# Stepwise editing of a minibinder against the ATP synthase epsilon chain

The target was the ATP synthase epsilon chain from Gammaproteobacteria.

Target sequence: MSLELTIVSTERSIYKGQVSAVFAVGREGGFEIRPGHSHFLTCIETGHIYYDEVGKKQRQGLFVQGGLLEATPTSVIAVLDTAILTSEIDEEKEKEAILKATAALKHSGKINYSAALSELKESTTKLAILKELMQRRKH

Starting binder sequence: SDDEIKKILAEIREGIGLIEKLLKAVSGDKSELAKVMRGGLKRVKKEYEELAEEFEEEADEDDEDDD

Predicted starting complex, target first:
Amino acid sequence: MSLELTIVSTERSIYKGQVSAVFAVGREGGFEIRPGHSHFLTCIETGHIYYDEVGKKQRQGLFVQGGLLEATPTSVIAVLDTAILTSEIDEEKEKEAILKATAALKHSGKINYSAALSELKESTTKLAILKELMQRRKH
Amino acid sequence: SDDEIKKILAEIREGIGLIEKLLKAVSGDKSELAKVMRGGLKRVKKEYEELAEEFEEEADEDDEDDD
Repeated sequence: MSLELTIVSTERSIYKGQVSAVFAVGREGGFEIRPGHSHFLTCIETGHIYYDEVGKKQRQGLFVQGGLLEATPTSVIAVLDTAILTSEIDEEKEKEAILKATAALKHSGKINYSAALSELKESTTKLAILKELMQRRKH
Repeated sequence: SDDEIKKILAEIREGIGLIEKLLKAVSGDKSELAKVMRGGLKRVKKEYEELAEEFEEEADEDDEDDD
């Protein structure tokens, strides 16, 4: 009973491993993903992602400032704008990570992915609004 | 209103087009990032097409009145 969790940013791979649960914050609040969860795609809001690694007792976490998450019954993939590992909360390391991420986003390929991620998040939000409007139209 | 729905549908279609253009520029990339982004585009397109078709069908339902 495990999920393959892959966490990437537009710049680098952050984590890949087997986990028993993933917790994240979406538009409507926190949610948890376990093995066997139906397939879905959603935006991640500012907050924490936590995950329980198989074979470890300590819950791992990272702070994120938005992204996109896709889940299947056996996997979770998160694409993040900016991520700071909880264990990396150090003022000097945070400044370096921000500078590095900013410079890397100006590379041509990463700029395209960053723009595409922004558009995907907007379209996902507009689809949710559209579904609500069409439901109200039927009444 | 129907005008609001039409506007949002057009905005989503424009967004899909932009995403397609941006991802075409990196079409040779086989990374996990590229795979997730293409998957996200596919999901958005599917949901858009379903809602657009539903909207058109509902707009046609009011053309049959008793005279």

All structures and binding effects described here were computed, and none should be taken as an experimental measurement.

## 1. Positions 19, 23 and 55

Editing I to M at position 19, L to R at position 23 and F to L at position 55 made for a worse predicted binder. Binder I19 had rested against target E119 and L120, L23 against Y113 and A116, and F55 against R137. The variant could not be placed reliably. A charged arginine may have suited the largely nonpolar Y113 patch poorly, but that edit was not isolated.

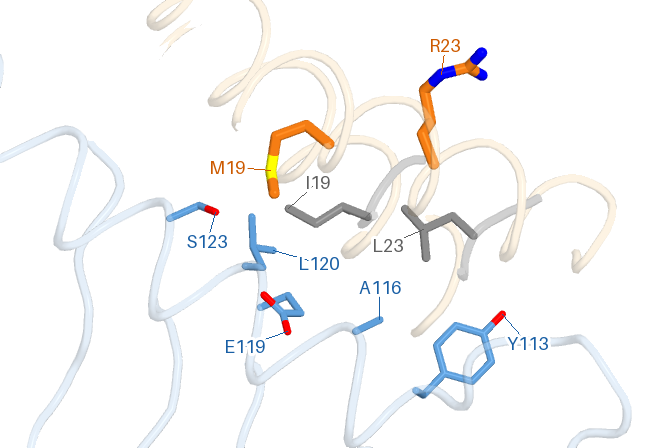
I to M at position 19 and L to R at position 23 near target Y113, A116, E119 and L120, with old side chains gray, new ones orange and target residues blue. In every panel, a dashed line is a polar contact in that particular model; the text goes by what most predictions agree on, which may be fewer bonds.

## 2. Positions 2, 23 and 55

Predicted binding under D to F at position 2, L to F at position 23 and F to D at position 55 was severely impaired. No dependable complex emerged. Phenylalanine could not retain the salt bridge from binder D2 to target R137, and at position 23 it may have crowded target Y113 and A116.

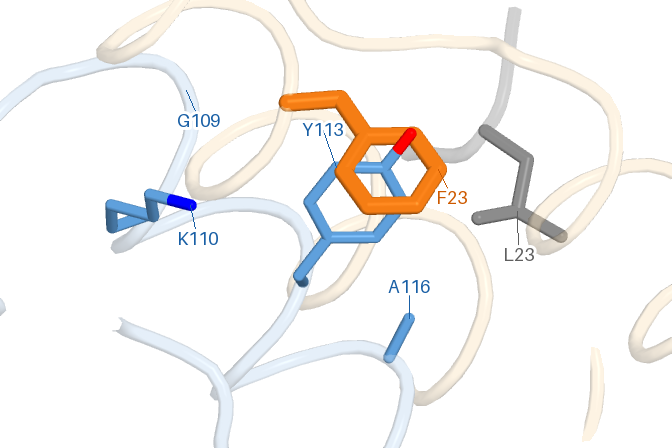
L to F at position 23, overlaid on the earlier pose near target Y113 and A116.

## 3. Positions 4, 12 and 19

When introduced together, E to L at position 4, I to R at position 12 and I to V at position 19 greatly impaired modelled binding. Binder I12 had lain against target K126 and L127, so arginine probably brought a positive charge beside a lysine, while valine shortened the side chain facing target L120. The variant's placement was too uncertain to confirm either explanation.

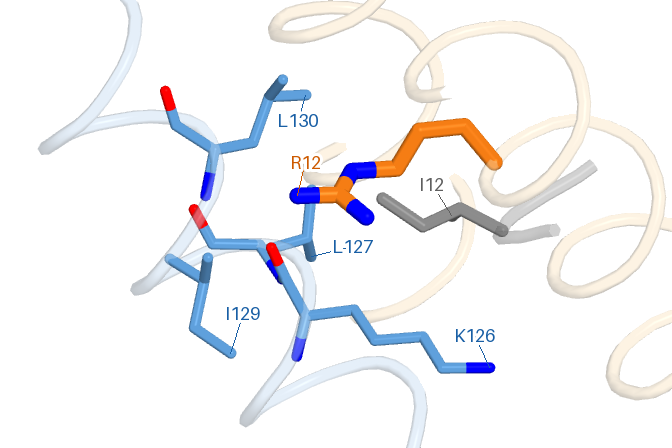
I to R at position 12, overlaid on the earlier pose near target K126 and L127.

## 4. Position 55

The modelled interface after editing F to D at position 55 was plausibly as stable as before. Aspartate replaced the ring's packing against target R137 with a salt bridge, and binder E4 and I5 gained contact with target L133 and R137, respectively. The exchange appeared roughly even, and the starting sequence remained the best design so far.

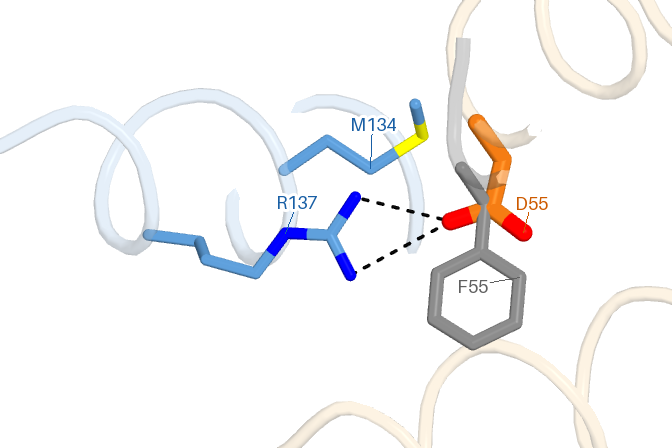
F to D at position 55, with target M134 and R137.

## 5. Position 9

The variant with L to I at position 9 showed reduced predicted binding. Binder L9 had touched target L130, and no reliable arrangement was found for its replacement. Isoleucine is equally large but branches closer to the backbone, which may have disturbed the local fit or the helix.

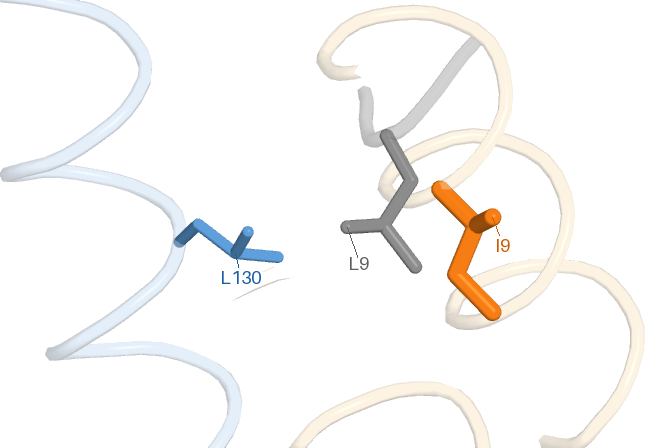
L to I at position 9, overlaid on the earlier pose near target L130.

## 6. Positions 18, 26 and 55

Editing L to T at position 18, V to T at position 26 and F to D at position 55 made for a better predicted binder. Binder T18 and T26 kept their predecessors' contacts with target E119 and Y113. Binder D55 formed a salt bridge with target R137, which binder I5 now also reached.

Because D55 alone had made little difference, the threonines probably contributed, perhaps by suiting partly polar surroundings, although neither was tested separately. All three edits were carried forward.

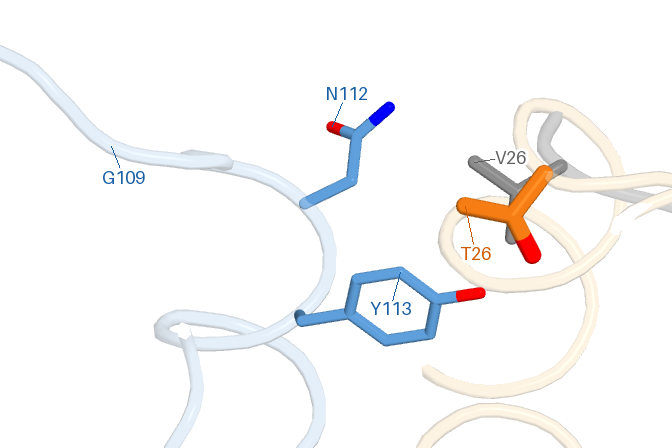
V to T at position 26, with target G109, N112 and Y113.

## 7. Position 40

Computed binding under G to L at position 40 was improved. Glycine, which lacks a side chain, had only grazed target L41, E70 and L120. Leucine reached L68, E70 and V79 on the target's strands and L120 on its helix, apparently filling a gap between them. Binder T26 also gained a hydrogen bond to target Y113. This variant became the best design so far.

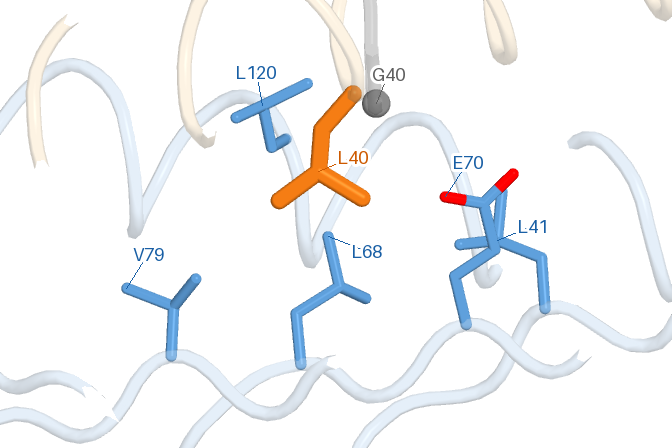
G to L at position 40, with target L68, E70, V79 and L120.

## 8. Position 32

When introduced into this binder, E to D at position 32 had essentially no effect on predicted binding. The shorter acid kept the salt bridge with target K16, suggesting that either length would serve. Binder E58 gained contact with target K138, while binder V44 lost contact with target L127. The edit was not retained.

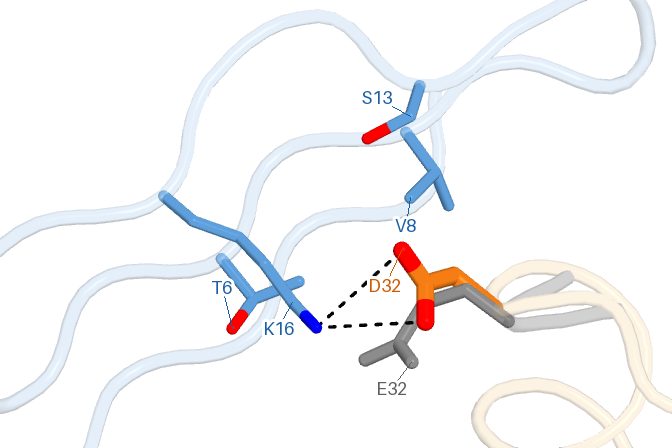
E to D at position 32, with target T6, S13 and K16.

## 9. Position 12

After editing I to V at position 12, the computed interface was plausibly just as stable. Valine, smaller but still nonpolar, continued to meet target K126 and L127, although binder L40 lost its contact with target E70. The best design so far kept isoleucine.

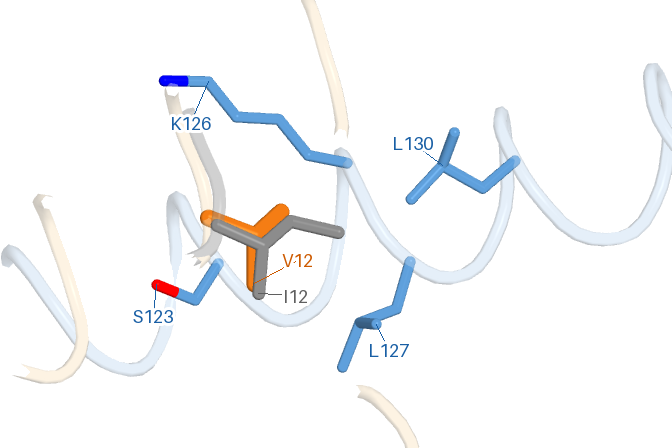
I to V at position 12, with target K126 and L127.

## 10. Positions 4, 11 and 54

The variant with E to W at position 4, E to V at position 11 and E to R at position 54 showed sharply reduced predicted binding. The binder adopted a different pose. Its E11 had formed a salt bridge with target K126, whereas V11 merely brushed target L41 and C43, and neither W4 nor R54 found a consistent partner. Removing three acids may have weakened attraction to the target's lysine-rich helix.

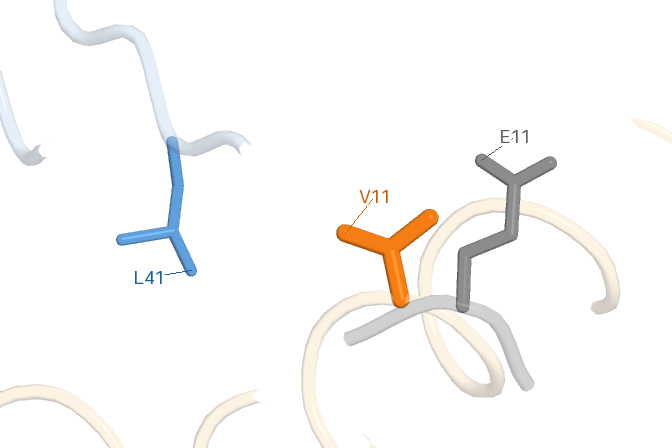
E to V at position 11 near target L41, with the old binder overlaid on the new pose.

## 11. Position 22

Editing L to I at position 22 made for an essentially unchanged binder in the predictions. Isoleucine preserved the contacts with target N112, A115 and A116. Elsewhere, binder L23 and V44 lost their packing against target A116 and L127, and binder T26 lost its hydrogen bond, at no evident cost. The edit was not adopted.

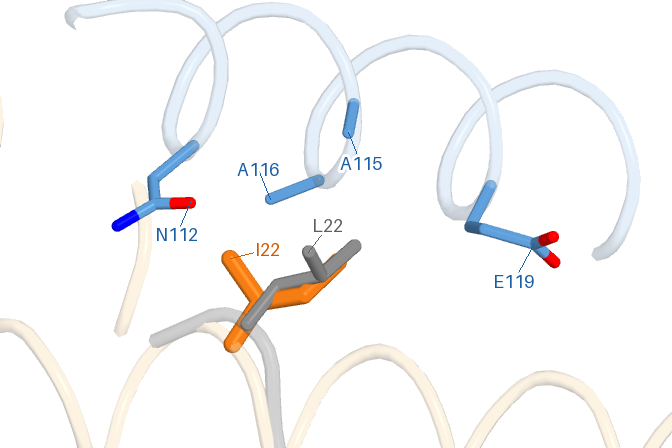
L to I at position 22, with target N112, A115 and A116.

## 12. Positions 8, 18 and 40

Modelled binding under I to L at position 8, T to L at position 18 and L to P at position 40 was heavily impaired. No trustworthy pose was obtained. Proline was a likely cause, since it tends to break helices and replaced the leucine spanning the target's strands and helix. The other edits, facing target K126, L130 and E119, could also have contributed.

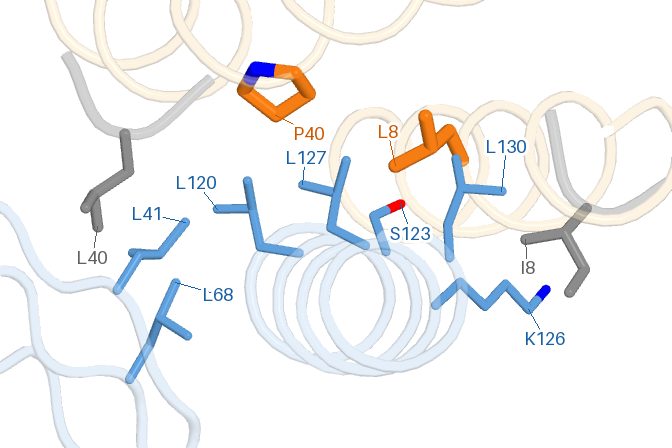
L to P at position 40 and I to L at position 8, overlaid on the earlier pose near target L68, L120, K126 and L130.

## 13. Position 37

When introduced into the best design so far, M to F at position 37 improved predicted binding. Phenylalanine kept methionine's contacts with target Y113, A116, L117 and L120 and added V79, suggesting that the rigid ring filled this hydrophobic pocket more completely.

Binder T26, E32 and L33 gained packing against target I111, K16 and V8, respectively. Binder T26 and D29 lost their hydrogen bonds to target Y113, and binder L22 lost contact with target N112. The edit was carried forward.

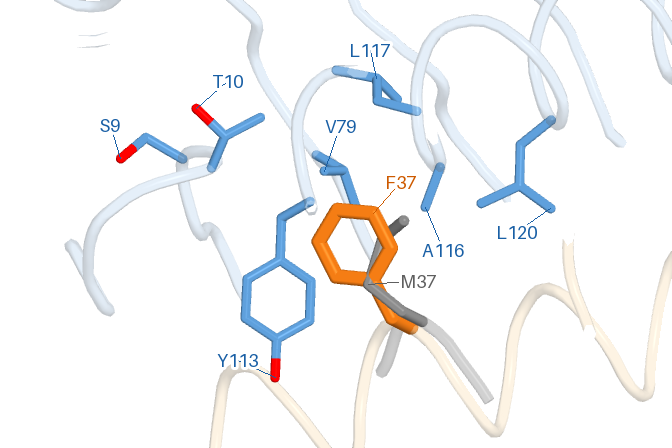
M to F at position 37, with target V79, Y113, L117 and L120.

## 14. Position 41

The predicted interface after editing L to F at position 41 was plausibly far less stable. Binder L41 had made only marginal contact with target L120, and the variant had no well-defined placement, so the contacts did not explain the loss. The larger ring may have disrupted packing between the binder's own helices.

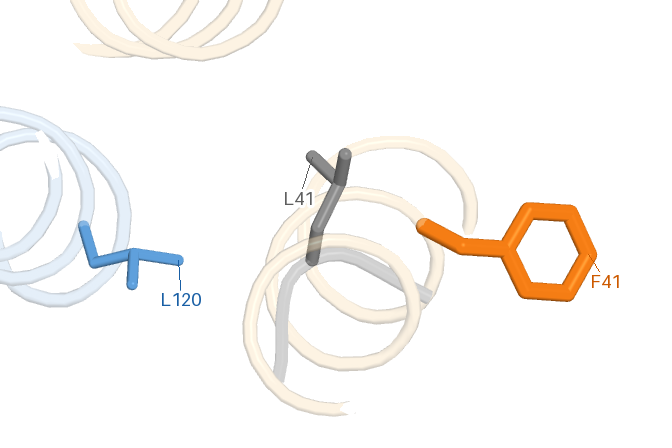
L to F at position 41, overlaid on the earlier pose near target L120.

## 15. Position 4

The variant with E to L at position 4 showed reduced computed binding. Both side chains lay against target L133, leaving no visible cause in the contacts. Losing negative charge near the target's basic helix was one possibility, consistent with steps 3 and 10.

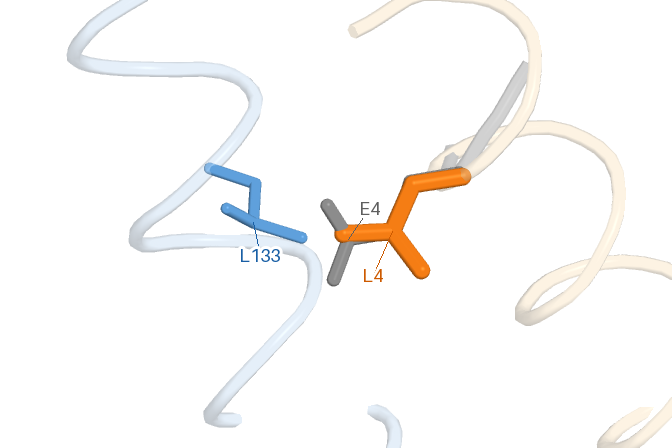
E to L at position 4, with target L133.

## 16. Positions 8, 37 and 54

Editing I to V at position 8, F to A at position 37 and E to M at position 54 made for a much worse predicted binder. Binder V8 still met target K126 and L130, and M54 settled against target M134, but A37 retained only target Y113. Binder E4, T26 and E32 also lost packing. The emptied pocket at position 37 was the likeliest cause, though it was not isolated, and the return of hydrogen bonds to target Y113 did not compensate.

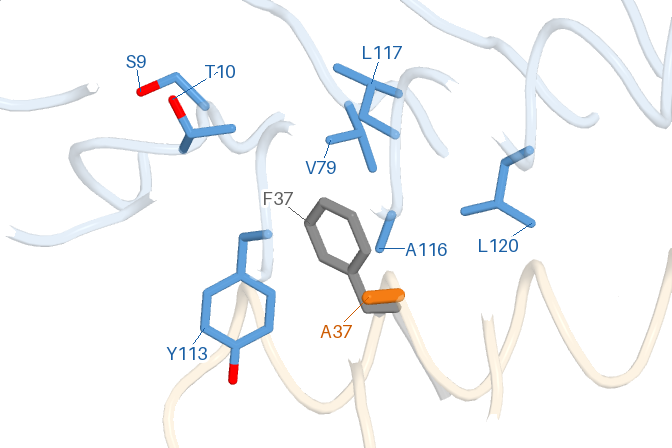
F to A at position 37, with target V79, Y113, L117 and L120.

## Final design and target preferences

The best design overall came from step 13 and was predicted to bind far better than the start. It carried T18, T26, F37, L40 and D55.

Final binder sequence: SDDEIKKILAEIREGIGTIEKLLKATSGDKSELAKVFRGLLKRVKKEYEELAEEDEEEADEDDEDDD

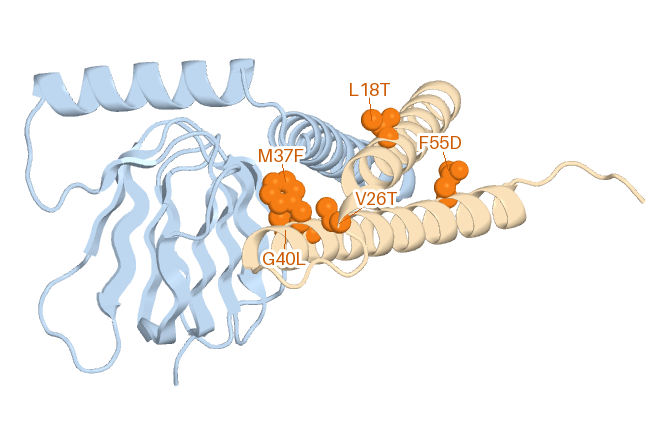
The final complex, with the target pale blue, the binder pale orange and side chains differing from the start as orange spheres.

The predictions favored substantial hydrophobic side chains at binder positions 37 and 40, where phenylalanine and leucine each reached both target V79 and L120. Aliphatic residues at binder positions 5, 8, 9, 12, 19, 22, 23 and 51 lined the target's helix, with conservative swaps tolerated at 12 and 22. Acids at binder positions 2, 11, 32, 47 and 55 paired with target lysines and R137, and threonines at 18 and 26 were favored in combination with D55.

Individually, the predictions disfavored leucine at binder position 4, isoleucine at 9 and especially phenylalanine at 41. Combined edits argued, less directly, against arginine at 12 or 23, proline at 40, alanine at 37, and stripping acids from the face that met the target's basic helix.